Scientist: How does an antibody cover a site where charged arginines lie among greasy side chains and exposed backbone? The target is a DUF7673 domain-containing protein from Pseudomonadota, and the binder is an Fv.

Target: MNTAALIQLWNVTQIHQGTSGARAAAGVLLGLYNGSRFPFDLTDLRVLDDSNLEAAMEVMRCDASRCQMEVHAWLNRLTGRHDFGQRFEHLAHEWRRKGKCKREYLDPLSPAHITIAAAAPDDAGDAA

Starting design: VH: QITLKESGPTLVKPTQTLTLTCTVSGFKHKPYFVHWIRQPPGKALEWLGVIWGGDVTDYNAAFMSRLTITKDNSKNQVVLTMNNMDPVDTATYYCARPKYRQLNLAYWGQGTLVTVSS VL: DIQMTQSPSSLSASVGDRVTITCKASQDVYIILAWYQQKPGKAPKLLIYDRSKRATGVPDRFSGSGYGTDFTFTISSLQPEDIATYFCQQFLSNPYTFGQGTKLEIK

Predicted structure:
Amino acid sequence: MNTAALIQLWNVTQIHQGTSGARAAAGVLLGLYNGSRFPFDLTDLRVLDDSNLEAAMEVMRCDASRCQMEVHAWLNRLTGRHDFGQRFEHLAHEWRRKGKCKREYLDPLSPAHITIAAAAPDDAGDAA
Amino acid sequence: QITLKESGPTLVKPTQTLTLTCTVSGFKHKPYFVHWIRQPPGKALEWLGVIWGGDVTDYNAAFMSRLTITKDNSKNQVVLTMNNMDPVDTATYYCARPKYRQLNLAYWGQGTLVTVSS
Amino acid sequence: DIQMTQSPSSLSASVGDRVTITCKASQDVYIILAWYQQKPGKAPKLLIYDRSKRATGVPDRFSGSGYGTDFTFTISSLQPEDIATYFCQQFLSNPYTFGQGTKLEIK
Repeated sequence: MNTAALIQLWNVTQIHQGTSGARAAAGVLLGLYNGSRFPFDLTDLRVLDDSNLEAAMEVMRCDASRCQMEVHAWLNRLTGRHDFGQRFEHLAHEWRRKGKCKREYLDPLSPAHITIAAAAPDDAGDAA
Repeated sequence: QITLKESGPTLVKPTQTLTLTCTVSGFKHKPYFVHWIRQPPGKALEWLGVIWGGDVTDYNAAFMSRLTITKDNSKNQVVLTMNNMDPVDTATYYCARPKYRQLNLAYWGQGTLVTVSS
Repeated sequence: DIQMTQSPSSLSASVGDRVTITCKASQDVYIILAWYQQKPGKAPKLLIYDRSKRATGVPDRFSGSGYGTDFTFTISSLQPEDIATYFCQQFLSNPYTFGQGTKLEIK
């Protein structure tokens, strides 16, 4: 998996809530998480800017070709958390994937939204 | 119970091409997710590359110019080919793979010694 | 490339001692780190994955901890059969690099 691309795509869903780009990014991630419950309309890729489209395409390519782990399992490891299954169900609920979420997965999250820091800081050579 | 076994041991001359075969047993699935790792005598393990599903490969950039990993699903085999062998490539070569939907290498072959000398 | 640096490179300890080995990554690898045991003339054996999870059949005396760049592998009570070289490996990104190893001997 290209973990930097996955982090970027996830962060779009958490920072830019209510935008068409965040909806498209959420759609991609939910389709990979569970395509039966959360089918994805490929024409929604058209609303992503070039950087986010590249990240989405890279995540999809890596998931299909490498098939290492589920996207929520990756995000659990990238954060040290165990709640990304719930966070994906909340994401689906927010974007009105109605009738697909189980009530026990919709208990309040803490924090309600989480972003993941990139692995490569801009000033790595100047860090003290 | 999954087992992996490398072909060999192998003696090659400098500039020759190495070919190693990893035979995977005990899987009912295709020989996907097989990594190649080498260990020069008394030195650290070096990750060489991997073959994923659909013939997709990833290589360590240090070796990618002379490294090819392929598979033969009918024989449950993964093949390592390394061109232009040099005495510094003398090492024990391992094939290894993870458990399904896991990252880390749970299953290892016994290893095979590759000696590169004139 | 993510470099993995182990400390110490070798150590001697007595049966029953607590042994600690460290692994430092040059970049954040989160919890995507494994520990392997390698006995002379044998292939590596996976002991710990995802930083702290024991592989099947691995005794409770083996444990791992850490996050990001600093990781610790511990043997709580050293046994005679634990004579080996121990390696860490990151699995975040290509190349999936190993530490240089720590050779453990019993006094």

Colleague: It has to bury nonpolar surface while finding partners for polar groups. Every structure and outcome here is predicted, with no binding measured. HC and LC mark the binder's heavy and light chains, each numbered sequentially; unmarked residues are the target's. At the start, HC Trp52 lies against Arg66 and Gln68, HC Asp58 pairs with Arg66, and LC Asp50 pairs with Arg77. This design is the reference until a variant beats it.

Scientist: What happens with serine in place of HC Trp52, threonine in place of both HC Gly53 and HC Val56, and alanine in place of LC Tyr30?

Colleague: The modelled interface deteriorates sharply, and no reliable pose emerges. In the reference, HC Val56 touches Ser65, while LC Tyr30 rests on Leu78 and hydrogen-bonds to the Ala117 backbone. Removing two aromatic rings plausibly strips support from both chains.

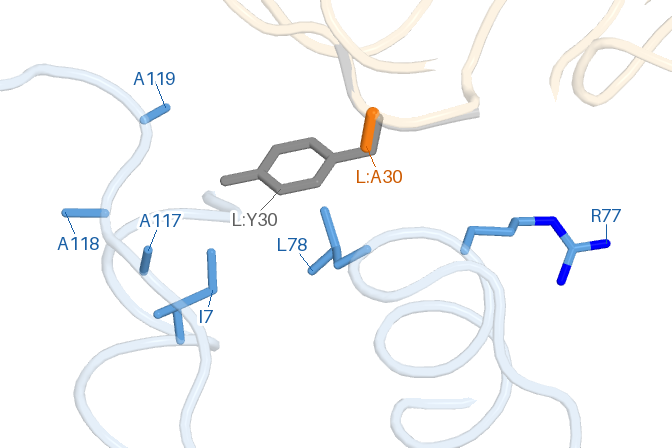
Alanine in place of LC Tyr30 is overlaid on the reference pose near Leu78 and Ala117, with the old side chain gray, the new orange and the target blue. The close-ups each come from a single predicted structure, whose polar contacts are dashed; only those that persist from model to model count as bonds in the text.

Scientist: And glutamate in place of HC Trp52, with phenylalanine in place of LC Tyr30?

Colleague: That comes out far behind in the prediction, again without a dependable pose. Phenylalanine keeps the ring but lacks the hydrogen-bonding hydroxyl, and glutamate cannot reproduce tryptophan's broad face against Arg66 and Gln68. Either loss could matter.

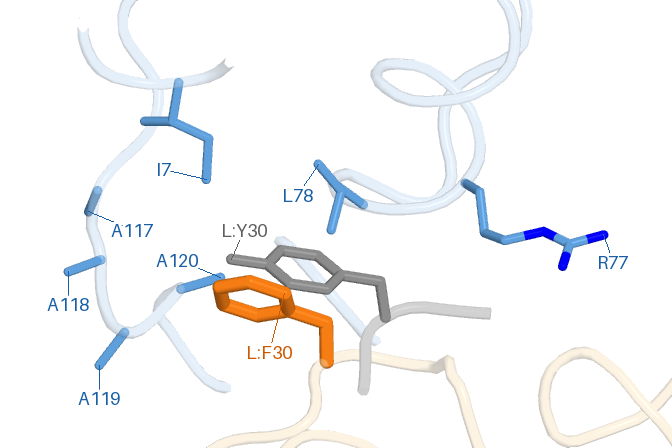
Phenylalanine in place of LC Tyr30 is shown near Leu78 and Ala117.

Scientist: What about glutamate in place of HC Arg101, leucine in place of LC Ile31 and phenylalanine in place of LC Leu92?

Colleague: It is inferior by the score. HC position 101 trades a salt bridge with Glu70 for a backbone hydrogen bond to Arg77. The pose shifts, taking LC position 31 from Arg77 and Gly80 to Leu78 and Thr79. LC Phe92 gains packing, but HC Leu103 leaves Gln68 and LC Ile32 leaves Trp74, which may outweigh that gain.

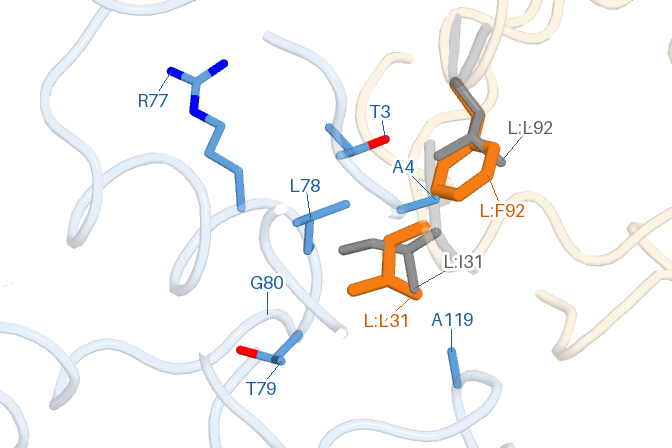
Leucine in place of LC Ile31 and phenylalanine in place of LC Leu92 appear near Thr3 and Leu78, with the old binder overlaid on the new pose.

Scientist: Suppose glutamate goes in place of both HC Arg101 and HC Asn104, with leucine in place of LC Ile32 and asparagine in place of LC Ser93?

Colleague: The modelled interface improves, and all four edits enter the reference. HC Glu104 forms a salt bridge with Arg77, where asparagine had no lasting contact, and LC Lys53 no longer sits near that like charge. Better charge pairing may compensate for the lost Glu70 bridge. LC Leu32 keeps Arg77 but loses Trp74, and LC position 93 stays off the target.

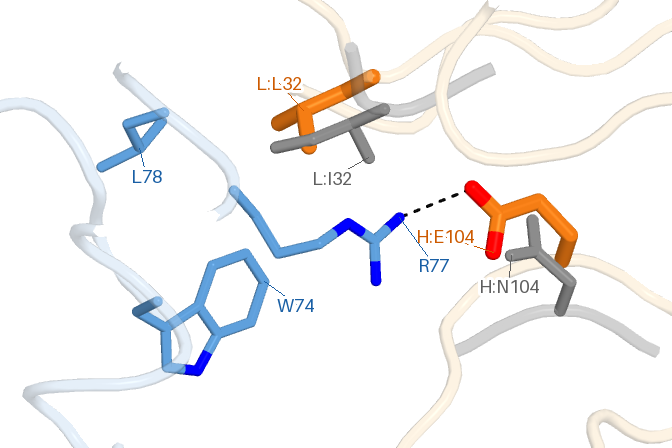
Leucine in place of LC Ile32 and glutamate in place of HC Asn104 are drawn with Trp74 and Arg77.

Scientist: How about serine in place of HC Phe33, glutamate in place of HC Trp52 and tryptophan in place of HC Leu103?

Colleague: By the score it is far inferior, and its placement is uncertain. All three original side chains pack around Gln68, with HC Leu103 also reaching Met69, Trp74 and Arg77. Losing two rings while adding bulk at HC position 103 probably disrupts that fit.

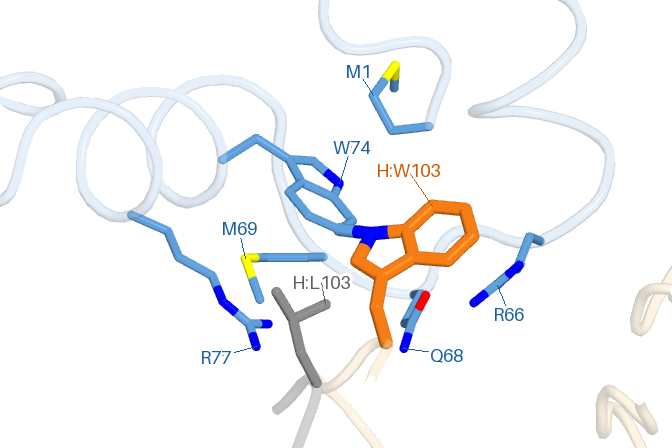
Tryptophan in place of HC Leu103 is shown with Gln68, Met69, Trp74 and Arg77.

Scientist: What follows from proline in place of HC Leu103 and leucine in place of LC Ile31?

Colleague: This variant comes out ahead in the prediction and becomes the reference. HC Pro103 keeps Met69 and Arg77 while giving up Gln68 and Trp74. LC Leu31 adds Gly80 to its Arg77 contact, and LC Leu32 picks up Trp74. Proline may help by stiffening the loop, though neither edit is tested alone.

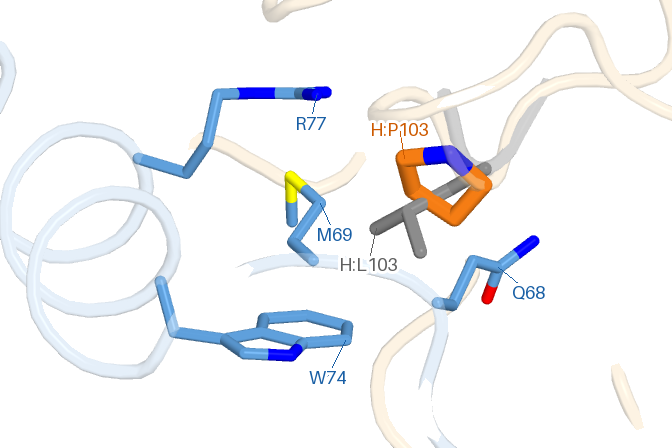
Proline in place of HC Leu103 appears beside Met69 and Arg77.

Scientist: And glutamate in place of HC Gln102, with phenylalanine in place of LC Leu92?

Colleague: The prediction is about level, so the reference stands. The backbone hydrogen bond from HC position 102 to Gln68 survives the new side chain. LC Phe92 extends beyond Thr3 to Ala4 and Leu78, but the pose shifts and LC Tyr30 loses hydrogen bonds to the Ala117 and Ala119 backbone. Gains and losses may cancel.

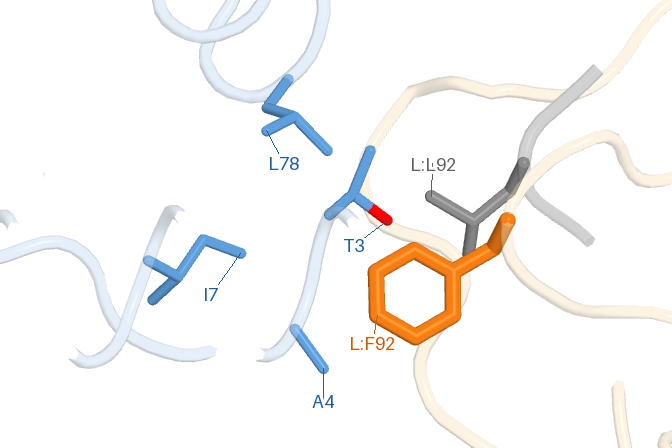
Phenylalanine in place of LC Leu92 is drawn with Thr3, Ala4 and Leu78.

Scientist: What of proline in place of HC Tyr32, isoleucine in place of HC Pro103, tyrosine in place of HC Glu104 and threonine in place of LC Asn93?

Colleague: The modelled interface deteriorates. HC Tyr104 only grazes Arg77, where glutamate made a salt bridge, and HC Ile103 meets Gln68 and Trp74 instead of Met69 and Arg77. The other two positions make no stable contact before or after, so reduced engagement of Arg77 is the likeliest cause.

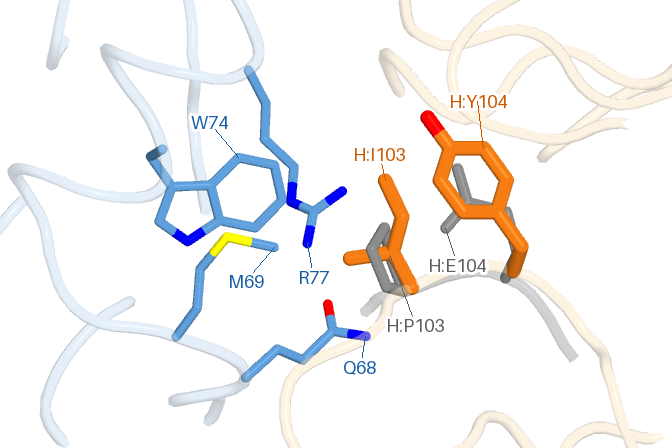
Isoleucine in place of HC Pro103 and tyrosine in place of HC Glu104 appear near Trp74 and Arg77.

Scientist: How does the design fare with leucine in place of HC Phe33, glycine in place of HC Glu101 and arginine in place of HC Pro103?

Colleague: It falls far behind in the prediction, with no trustworthy pose. In the reference, HC Phe33 lies on Cys67 and Gln68, and HC Glu101 hydrogen-bonds to Gln68, backbone to backbone. Adding glycine and removing proline could loosen the loop, while the new arginine might repel Arg77.

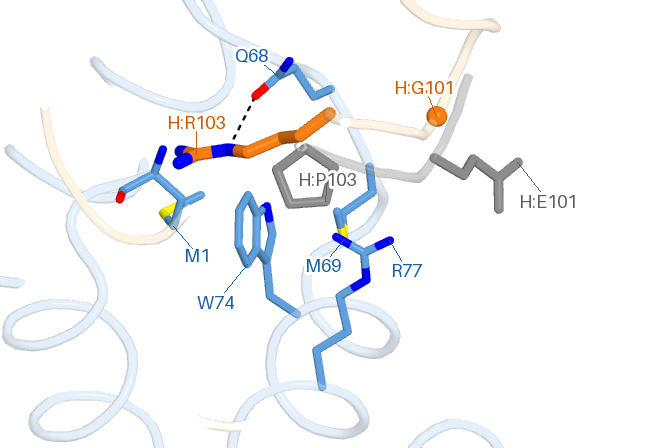
Arginine in place of HC Pro103 and glycine in place of HC Glu101 are shown with Gln68, Met69 and Arg77.

Scientist: What about proline in place of HC Phe33, phenylalanine in place of LC Leu92 and tryptophan in place of LC Tyr96?

Colleague: That is superior by the score, and all three edits join the reference. In a shifted pose, LC Phe92 covers Thr3, Ala4 and Leu78, LC Tyr30 gains Ile116, and HC Pro103 gains Trp74. HC Pro33 merely brushes Gln68, and LC position 96 still has no steady contact. Broader nonpolar packing may help, but earlier variants with LC Phe92 did not advance, so any benefit seems to depend on context.

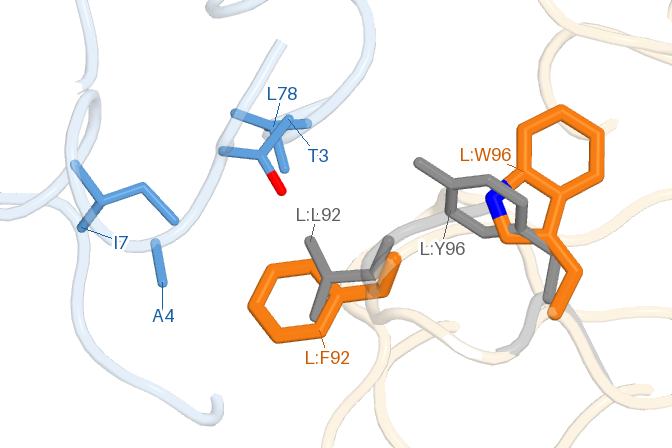
Phenylalanine in place of LC Leu92 and tryptophan in place of LC Tyr96 are drawn with Thr3, Ala4 and Leu78, with the old binder overlaid on the new pose.

Scientist: And tyrosine in place of LC Asp28, with asparagine in place of LC Leu31?

Colleague: The modelled interface holds roughly steady, and the reference stays. LC Tyr28 rests on Ala119 without aspartate's hydrogen bond to that backbone. LC Asn31 exchanges packing on Leu78 and Thr79 for a hydrogen bond to the Arg77 backbone. These look like offsetting trades.

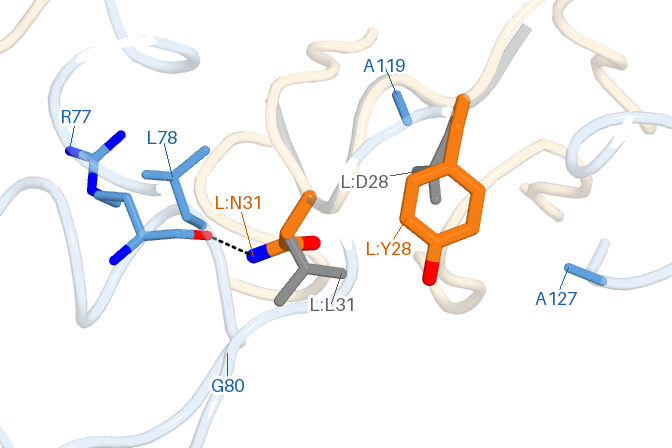
Asparagine in place of LC Leu31 and tyrosine in place of LC Asp28 appear near Arg77 and Ala119, with the old binder overlaid on the new pose.

Scientist: Suppose threonine goes in place of HC Lys30, asparagine in place of HC Gly54 and glycine in place of LC Arg51?

Colleague: It is about equal by the score, so nothing carries forward. HC Asn54 adds a hydrogen bond to the Ser65 backbone, LC position 51 loses a glancing contact with Asp126, and HC position 30 remains uninvolved. LC Lys53 again approaches Arg77, possibly offsetting the gain.

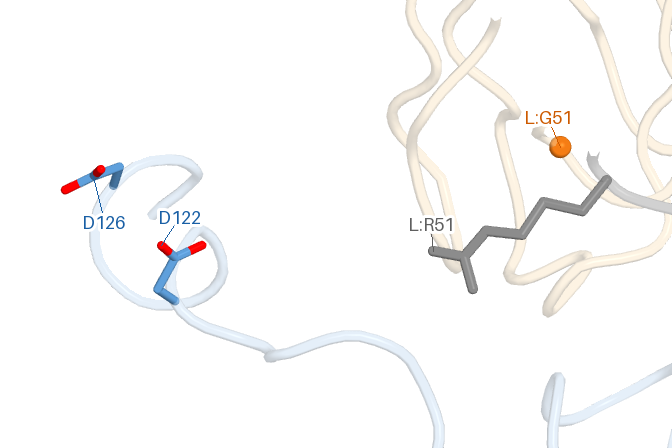
Glycine in place of LC Arg51 is shown with Asp122 and Asp126.

Scientist: What comes of threonine in place of HC Pro103, isoleucine in place of both LC Asp28 and LC Asp50, and lysine in place of LC Arg51?

Colleague: The modelled interface deteriorates greatly. LC Ile50 still touches Arg77 but cannot pair with its charge, and LC Ile28 loses the hydrogen bond to Ala119. HC Thr103 hydrogen-bonds to Arg77 but leaves Met69, while LC Lys51 makes no lasting contact. Covering an arginine while removing a countercharge is probably costly.

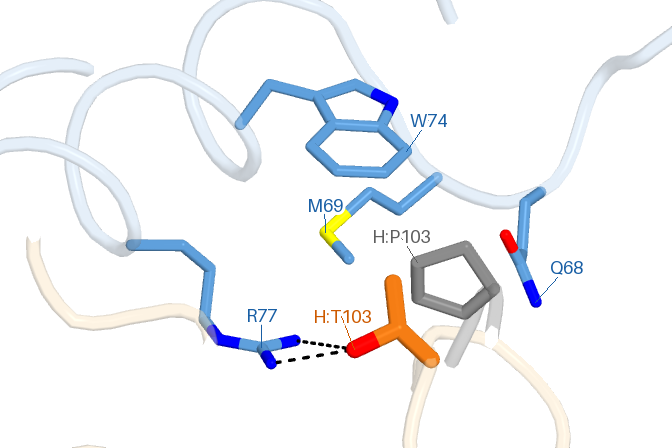
Threonine in place of HC Pro103 is drawn with Met69, Trp74 and Arg77.

Scientist: How about tyrosine in place of HC Trp52, proline in place of HC Gly53, and leucine in place of both HC Pro103 and LC Tyr30?

Colleague: The prediction puts it far behind. HC Tyr52 keeps Arg66 but loses Gln68, and LC Leu30 keeps Leu78 and Ile116 but loses Ile7 and Ala117. HC Leu103 adds Gln68, and HC Pro53 stays off the target. Smaller side chains at the two aromatic positions may cover too little surface.

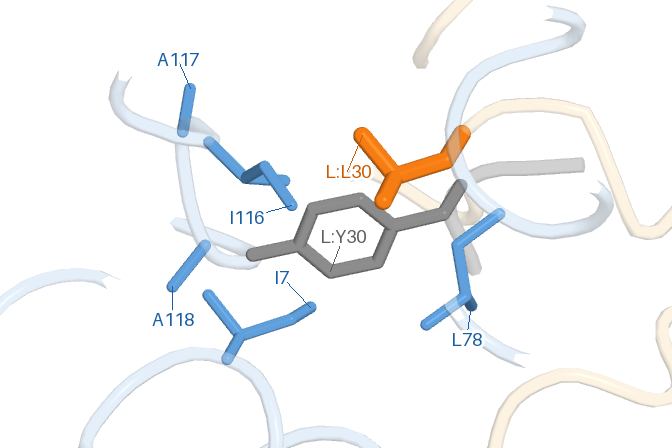
Leucine in place of LC Tyr30 appears with Ile7, Leu78, Ile116 and Ala117.

Scientist: And methionine in place of HC Lys30, tyrosine in place of HC Glu101, valine in place of LC Tyr30 and phenylalanine in place of LC Leu32?

Colleague: This variant is far inferior by the score. LC Val30 retains only Leu78. HC Tyr101 settles on Met69 and Glu70, and LC Phe32 trades Thr3 for Met69 and Trp74, while HC Met30 remains out of contact. The pose moves, and HC Gln102 loses its hydrogen bond to Gln68. The new rings apparently cannot compensate for these losses.

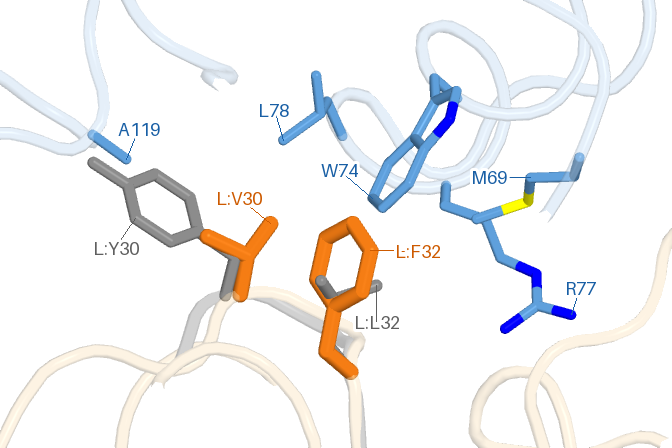
Phenylalanine in place of LC Leu32 and valine in place of LC Tyr30 appear near Trp74 and Leu78, with the old binder overlaid on the new pose.

Scientist: Which design is best overall?

Colleague: The current reference, which comes out far ahead of the start in the prediction and has a confidently modelled interface. It carries HC Pro33, HC Glu101, HC Pro103, HC Glu104, LC Leu31, LC Leu32, LC Phe92, LC Asn93 and LC Trp96.

Final design: VH: QITLKESGPTLVKPTQTLTLTCTVSGFKHKPYPVHWIRQPPGKALEWLGVIWGGDVTDYNAAFMSRLTITKDNSKNQVVLTMNNMDPVDTATYYCARPKYEQPELAYWGQGTLVTVSS VL: DIQMTQSPSSLSASVGDRVTITCKASQDVYLLLAWYQQKPGKAPKLLIYDRSKRATGVPDRFSGSGYGTDFTFTISSLQPEDIATYFCQQFFNNPWTFGQGTKLEIK

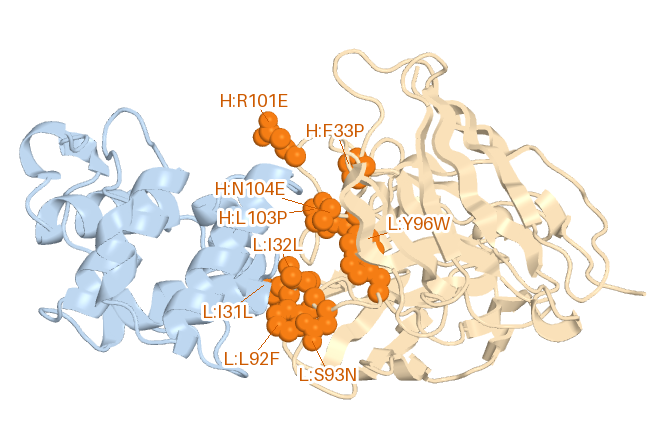
The whole final complex shows the target in pale blue, the binder in pale orange and side chains that differ from the start as orange spheres.

Scientist: So what does this target want from a binder?

Colleague: Edits come in groups here, so individual roles are inferred. The predictions favor carboxylates at the arginines: HC Asp58 for Arg66, and HC Glu104 with LC Asp50 for Arg77. They favor broad aromatics, with HC Trp52 over Arg66 and Gln68, and LC Tyr30 across Ile7, Leu78, Ile116 and Ala117. Compact HC Pro103 suits Met69 and Trp74, while nonpolar LC Leu31, LC Leu32 and, in this pose, LC Phe92 surround Leu78.

They disfavor shrinking HC Trp52 or LC Tyr30, replacing the acids around Arg77, and putting tryptophan or arginine at HC position 103. Extra peripheral contacts seem to count for less than keeping the arginines paired and the nonpolar patch covered.